# Designing a minibinder against CdiIo1

A tryptophan flanked by two aspartates marks this site on CdiIo1, a protein from Pseudomonas. It sits in a loop beside strands bearing phenylalanines and serines, with several glutamates around them.

Target sequence: MACLSWLEKLKESFASTGLDYEDLYELIEASITRKRTNFPAFINEASKGVGFSVGEGHFYSLDQDWDDPEEFNEVSFFLGEVETSSIPVVDYVFLMKIAADVYSDFFPEERDSVLSSAKKLEERYSKRFPV

Starting minibinder, 64 residues: QRPLSLKDAVLILRQRYRRAIEDINSEDFAAAVRFIRDNAEVLDGVKNPIIKAQIDEILRLAAQ

This is the structural model for those sequences.
Amino acid sequence: MACLSWLEKLKESFASTGLDYEDLYELIEASITRKRTNFPAFINEASKGVGFSVGEGHFYSLDQDWDDPEEFNEVSFFLGEVETSSIPVVDYVFLMKIAADVYSDFFPEERDSVLSSAKKLEERYSKRFPV
Amino acid sequence: QRPLSLKDAVLILRQRYRRAIEDINSEDFAAAVRFIRDNAEVLDGVKNPIIKAQIDEILRLAAQ
Repeated sequence: MACLSWLEKLKESFASTGLDYEDLYELIEASITRKRTNFPAFINEASKGVGFSVGEGHFYSLDQDWDDPEEFNEVSFFLGEVETSSIPVVDYVFLMKIAADVYSDFFPEERDSVLSSAKKLEERYSKRFPV
Repeated sequence: QRPLSLKDAVLILRQRYRRAIEDINSEDFAAAVRFIRDNAEVLDGVKNPIIKAQIDEILRLAAQ
């Protein structure tokens, strides 16, 4: 094992935060390894308030997925019909900014796109969910 | 078996809707129909007219 993949580095970077990162990591990892999306597309949709479904009930939600987006107050992760965790929106945004930084280091040709999406994601939630 | 909250029921339904209506003979469609029927009382609390229309469309397609 001479070098880390971007996903291995992502997990290390997430773990160093002390935040509740495991469900987000598992969702991203499954989405990529099952070829259901790519990270630039994933974070672009997140910047629009849209969550993602890997399939078979493995998904997470953002404000546009809620019955009333104005009631959105947490990022929820699901397996089947079970909510496995919810994390504060501010923690989710912080973790996604880390993911964007890590991805852009491994794939510099996508850096501008991914960092732009991360900035839009942060701007989307910064007024309602300040740090 | 605990009842789902309105929040969770809506989130689960919405992630299923697009795949469900692509093919009404699919397991995804059957699962969406079962979910709506099993959670009808909770889903009666939905306020968003778009989500109400999606529920109605699935039930209408199931009745064909």

All structures here are predicted, and every outcome is computed from them rather than measured.

The binder works mainly through helix 1. Its K7 lies against target W66 and forms salt bridges with target E74 and E83, while its L11 and I12 together cover target F59, W66 and F78. Binder loop residues K47 and N48 hydrogen-bond to target D67. Each round mutates the current lead, the best design so far, and is compared with it.

## Round 1: Q15H

Q15H is expected to help greatly and becomes the current lead. In helix 1, the histidine keeps the glutamine's hydrogen bond to target S53 and its contact with F59, and also reaches D65. The ring may fill this partly aromatic, partly polar spot better than a flexible amide. Binder R14 gains a hydrogen bond to the target D65 backbone, though binder R16 loses its salt bridge to target E81.

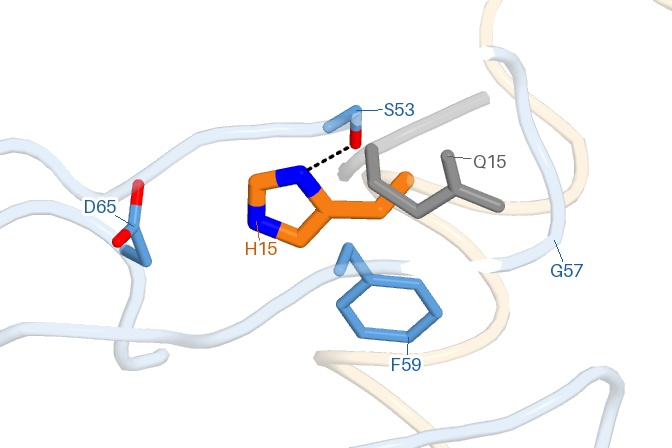
Q15H near target S53, G57, F59 and D65, with the old side chain gray, the new one orange and target residues blue. These views use one predicted model apiece and draw its polar contacts as dashes; some don't hold up in repeat predictions, and the text doesn't count them.

## Round 2: V10N+R16Y

V10N+R16Y is expected to hurt badly and is dropped. In the current lead, these helix 1 residues touch target D67 and E56, respectively. The variant cannot be placed reliably, so its contacts are unknown. Losing a positive charge beside an acidic surface may contribute.

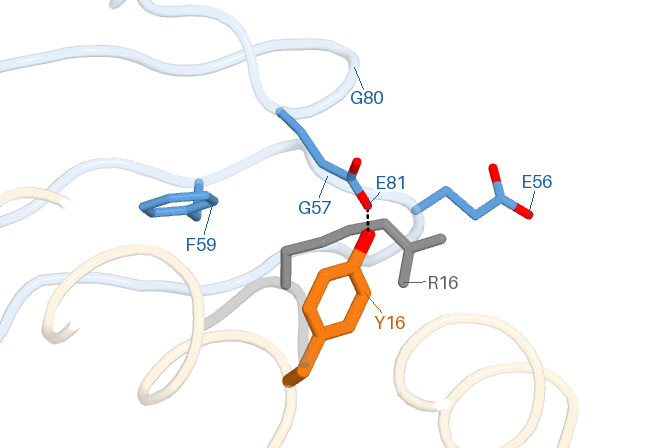
R16Y with target E56, F59 and E81.

## Round 3: R14A+R19P+G45I

The prediction for R14A+R19P+G45I is that it hurts severely, so the current lead stays. Binder R14 normally hydrogen-bonds to the target backbone from Q64 to W66, R19 pairs with target E56, and G45 in helix 2 grazes target D67. No dependable bound arrangement emerges for the variant. Alanine cannot replace the arginine's hydrogen bonds and proline may distort helix 1, but these effects cannot be separated.

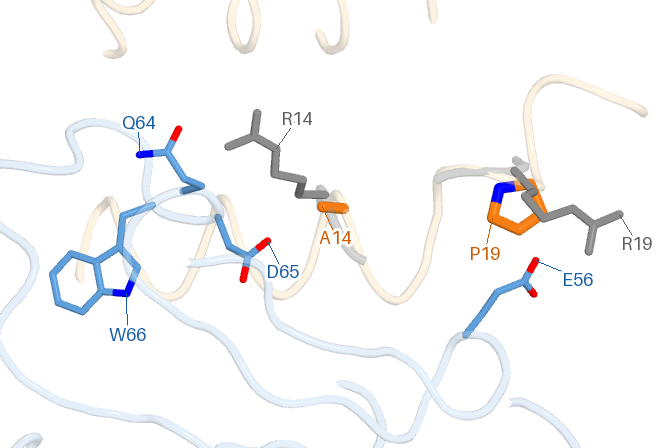
R14A+R19P, with the variant overlaid on the earlier pose, near target E56, Q64, D65 and W66.

## Round 4: R19L+D44R+I50E

R19L+D44R+I50E is expected to help, and all three mutations carry forward. Binder position 19 trades its salt bridge with target E56 for packing against G55, and binder H15 gains hydrogen bonds to the target backbone at G55 and G57. Positions 44 in helix 2 and 50 in helix 3 make no lasting target contact before or after. Better seating of H15 is a plausible cause, though no single mutation can take the credit.

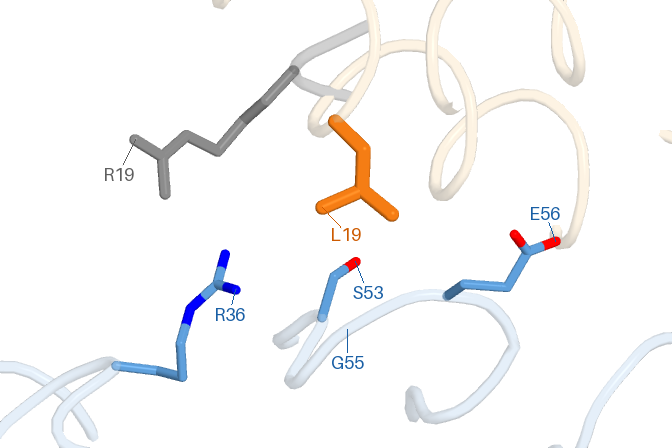
R19L, with the old binder overlaid on the new pose, near target S53, G55 and E56.

## Round 5: D8N

D8N is expected to make little difference and is not kept. This helix 1 position still rests on target F78, and a close approach of like charges at target E83 becomes a hydrogen bond. Binder R18 loses its hydrogen bond to target S53, which may offset the gain.

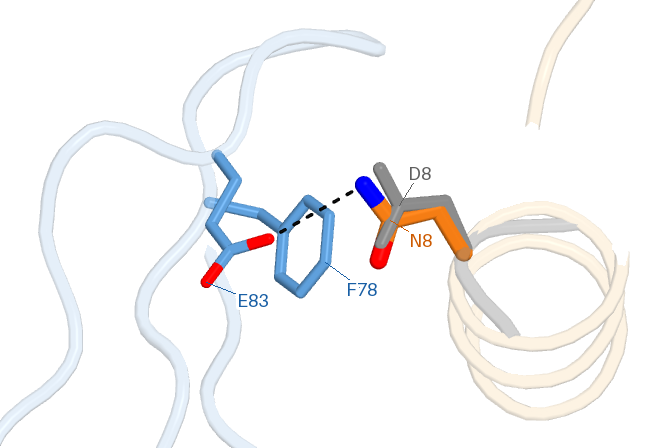
D8N beside target F78 and E83.

## Round 6: L11V+R18Y

Together, L11V+R18Y are expected to hurt considerably, and neither is kept. In helix 1, the valine retains the leucine's contacts with target S61, D65, W66 and F78 and adds F59. The tyrosine loses the arginine's salt bridge to target D65 and hydrogen bond to S53, and binder R14 also lets go of D65. The contacts suggest a weakened hold on this aspartate, although the shorter valine could matter too.

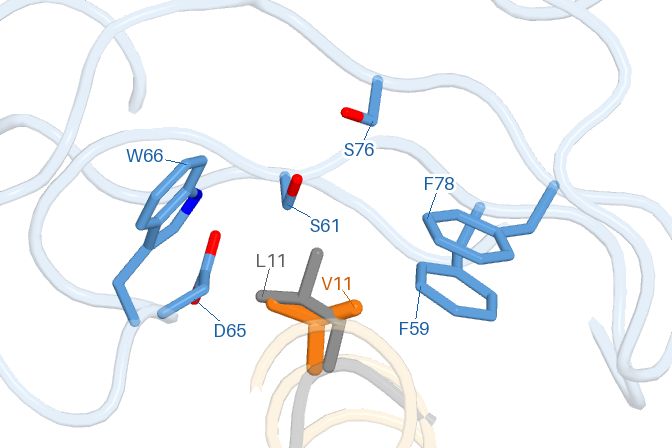
L11V among target F59, S61, D65, W66 and F78.

## Round 7: V10T

No real change is expected from V10T, so the current lead stands. Both side chains rest against target D67. Threonine has nearly the shape of valine, which probably explains the tolerance.

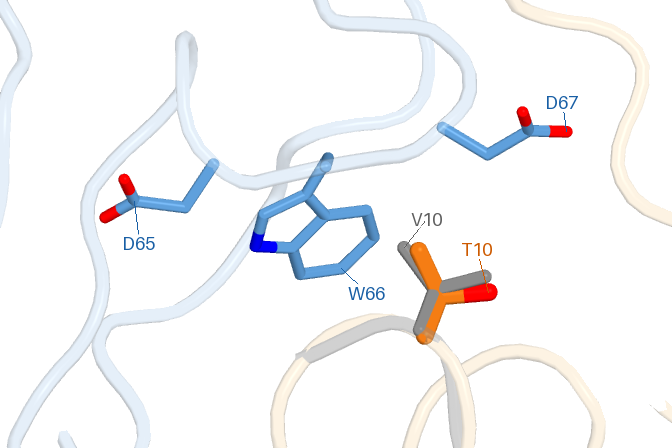
V10T alongside target D65, W66 and D67.

## Round 8: I12L+N48K

I12L+N48K is expected to hurt and is set aside. Binder I12 touches target F59, F78 and E81, whereas leucine keeps only F59. In the binder loop, K48 adds hydrogen bonding to target Q64 but gives up the bond to the D67 backbone. Binder K7 and R14 also lose hydrogen bonds, to target S76 and the D65 backbone respectively. Looser seating of helix 1 may outweigh the new polar contacts.

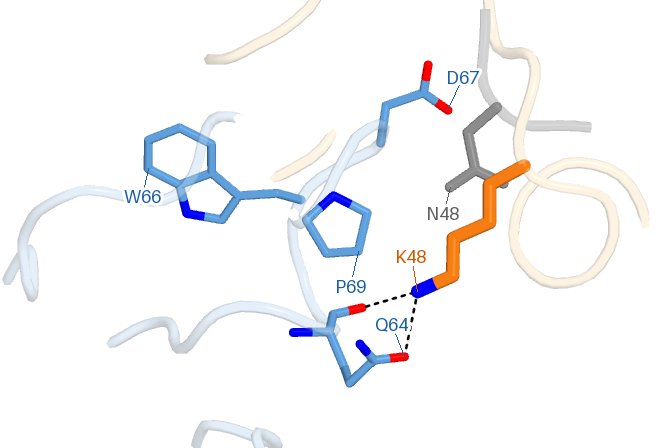
N48K near target Q64, W66 and D67.

## Round 9: R14K+R18K

R14K+R18K is expected to hurt sharply, so both arginines stay. Binder K14 only brushes target Q64 and D65, where arginine bonds to the backbone, and K18 holds neither S53 nor D65. Charge is unchanged, suggesting that arginine's reach and broad hydrogen-bonding group matter at one or both positions.

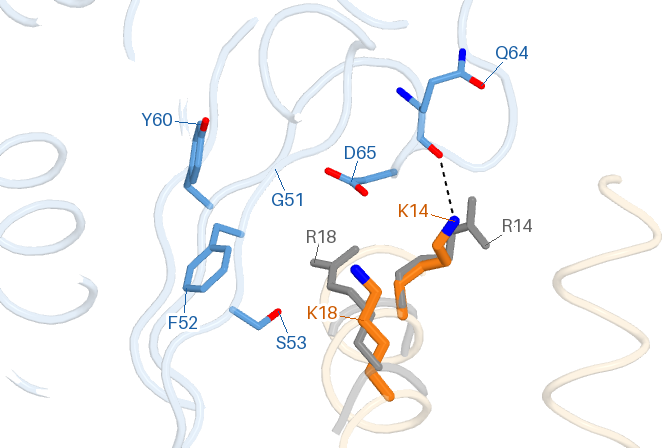
R14K+R18K with target S53, Q64 and D65.

## Round 10: D8N+N25D

D8N+N25D is expected to help and gives the new current lead. Binder N8 again hydrogen-bonds to target E83 in place of a like-charge encounter, while loop position 25 has no persistent target contact in either form. Since D8N alone is neutral in the same background, the gain seems to need N25D, alone or in combination. The contacts do not show why.

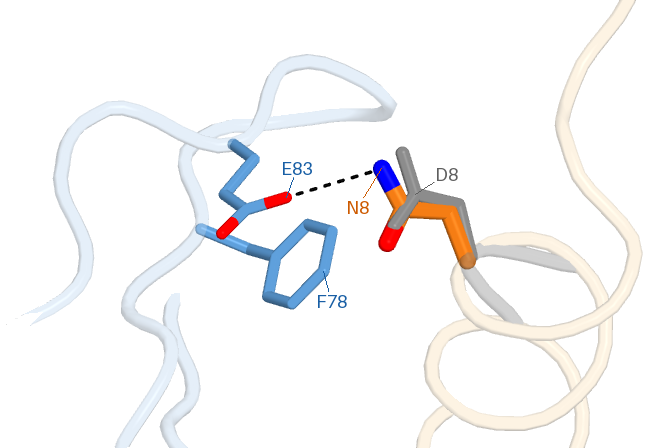
D8N next to target F78 and E83.

## Round 11: L19S

On its own, L19S is expected to hurt, and leucine is retained. Binder L19 now lies against target E56, a contact that serine does not maintain. Binder H15 loses its hydrogen bond to the target G55 backbone, and R16 its salt bridge to target E56. Leucine's bulk may steady this stretch of helix 1.

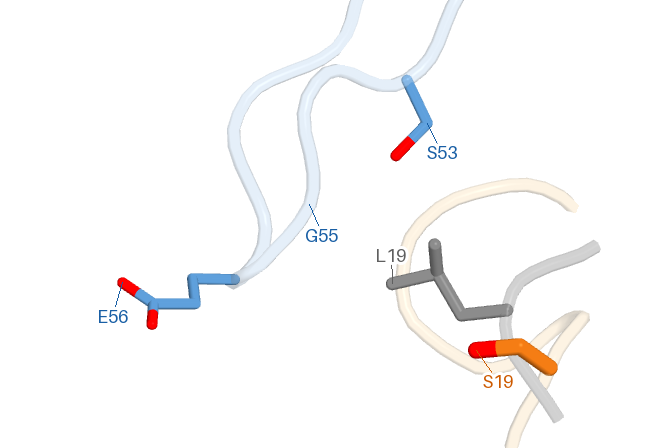
L19S near target S53, G55 and E56.

## Round 12: N8M+R14Y+D28H

N8M+R14Y+D28H is expected to hurt a great deal and is discarded. It replaces the side chains that bond to target E83 and to the Q64 and D65 backbone, along with a helix 2 aspartate that skims target E56. The variant's placement is uncertain, so lost hydrogen bonding is only a likely explanation.

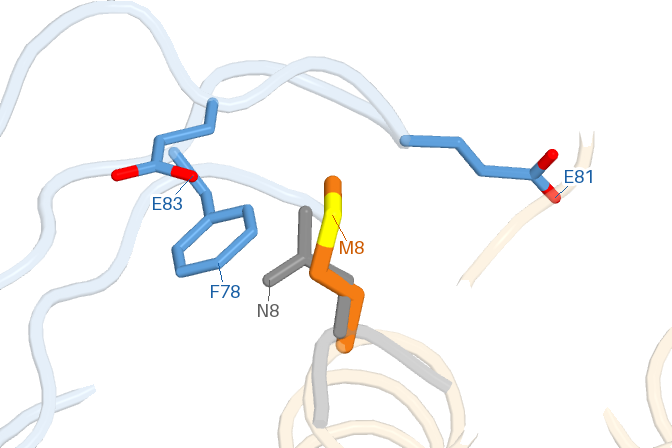
N8M with target F78, E81 and E83.

## Round 13: K7Y+D28A+N48H

K7Y+D28A+N48H is predicted to hurt heavily, leaving the current lead in place. Beforehand, binder K7 pairs with target E74 and E83, D28 is peripheral, and N48 holds target D67. The variant yields no trustworthy complex. Tyrosine cannot form lysine's salt bridges, but the other mutations may share the blame.

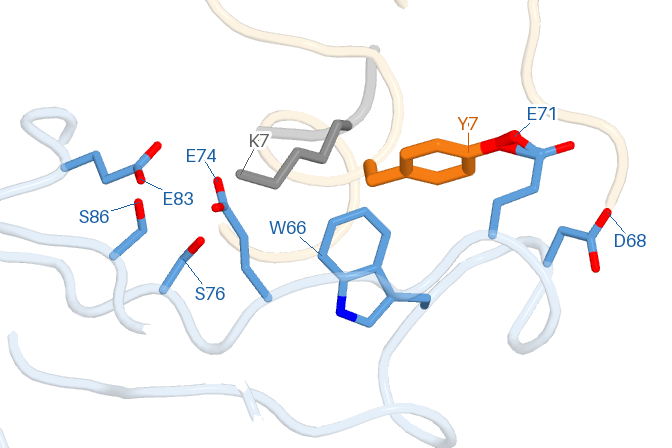
K7Y among target W66, E74, S76 and E83.

## Round 14: R14Y+H15N

R14Y+H15N is expected to hurt greatly and goes no further. In the current lead, R14 bonds to the backbone of target Q64 and D65, and H15 to target S53, G55 and G57. The variant has no well-defined position on the target, perhaps because both anchors change at once.

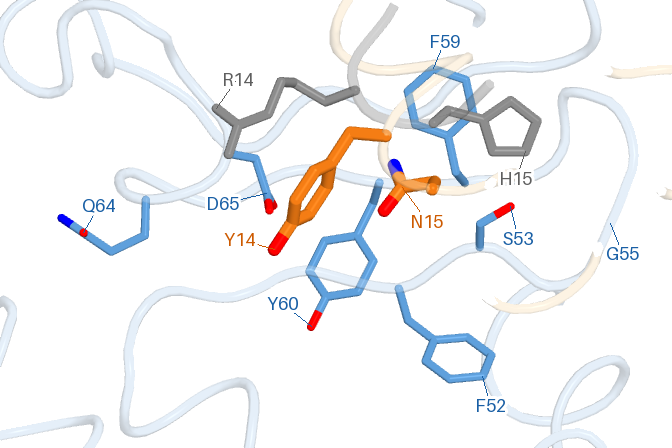
R14Y+H15N near target S53, G55, F59, Q64 and D65.

## Round 15: K7Y+R14T

The pair K7Y+R14T is expected to hurt severely and is rejected. It removes the lysine between target E74 and E83 and the arginine at target Q64 and D65. The new contacts cannot be read with confidence, but neutral side chains plausibly suit this acidic surface less well.

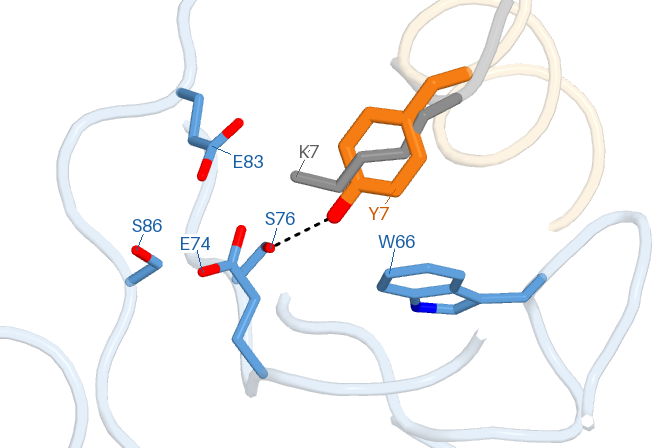
K7Y beside target W66, E74, S76 and E83.

## Round 16: R18M

R18M is expected to hurt badly, so arginine remains. Methionine is long but uncharged, and the salt bridge to target D65 disappears with no stable contact in its place. Binder R14 also loses its hydrogen bond to the target Q64 backbone, and H15 its packing against target S53. This single mutation shows that R18 matters in its own right, probably through its pairing with D65.

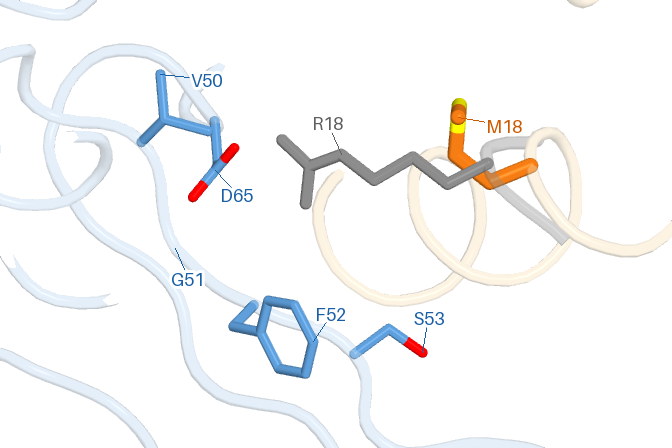
R18M with target F52, S53 and D65.

## Final design: D8N+Q15H+R19L+N25D+D44R+I50E

The best design comes from round 10 and includes the mutations of rounds 1 and 4. It is predicted to be far better than the start, with a confidently modelled interface.

Final sequence: QRPLSLKNAVLILRHRYRLAIEDIDSEDFAAAVRFIRDNAEVLRGVKNPEIKAQIDEILRLAAQ

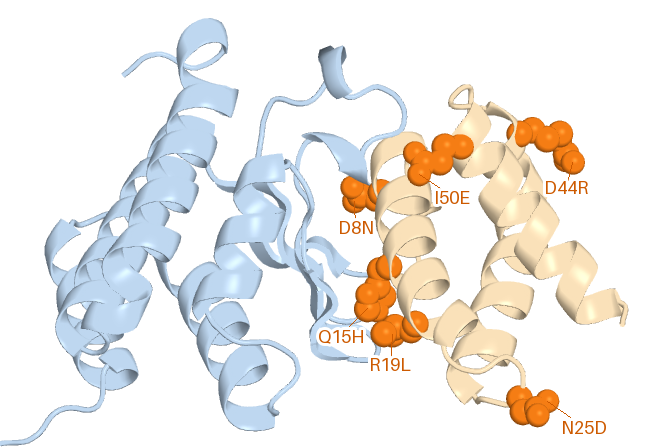
The final complex, with the target pale blue, the binder pale orange and side chains that differ from the start as orange spheres.

The predictions favor a helix that lays hydrophobic side chains over the target's aromatic residues and offers basic ones to the surrounding acids. Binder L11 and I12 cover target F59, W66 and F78. Binder K7 pairs with target E74 and E83, R14 bonds to the target backbone at Q64 and D65, and the binder loop at 47 and 48 holds target D67.

Single mutations give the clearest preferences: histidine over glutamine at binder position 15, arginine over methionine at 18, and leucine over serine at 19. Position 10 accepts valine or threonine, and position 8 aspartate or asparagine. The predictions also argue against tyrosine at 7, replacing R14, and swapping both R14 and R18 for lysine, although that evidence comes only from combined mutations.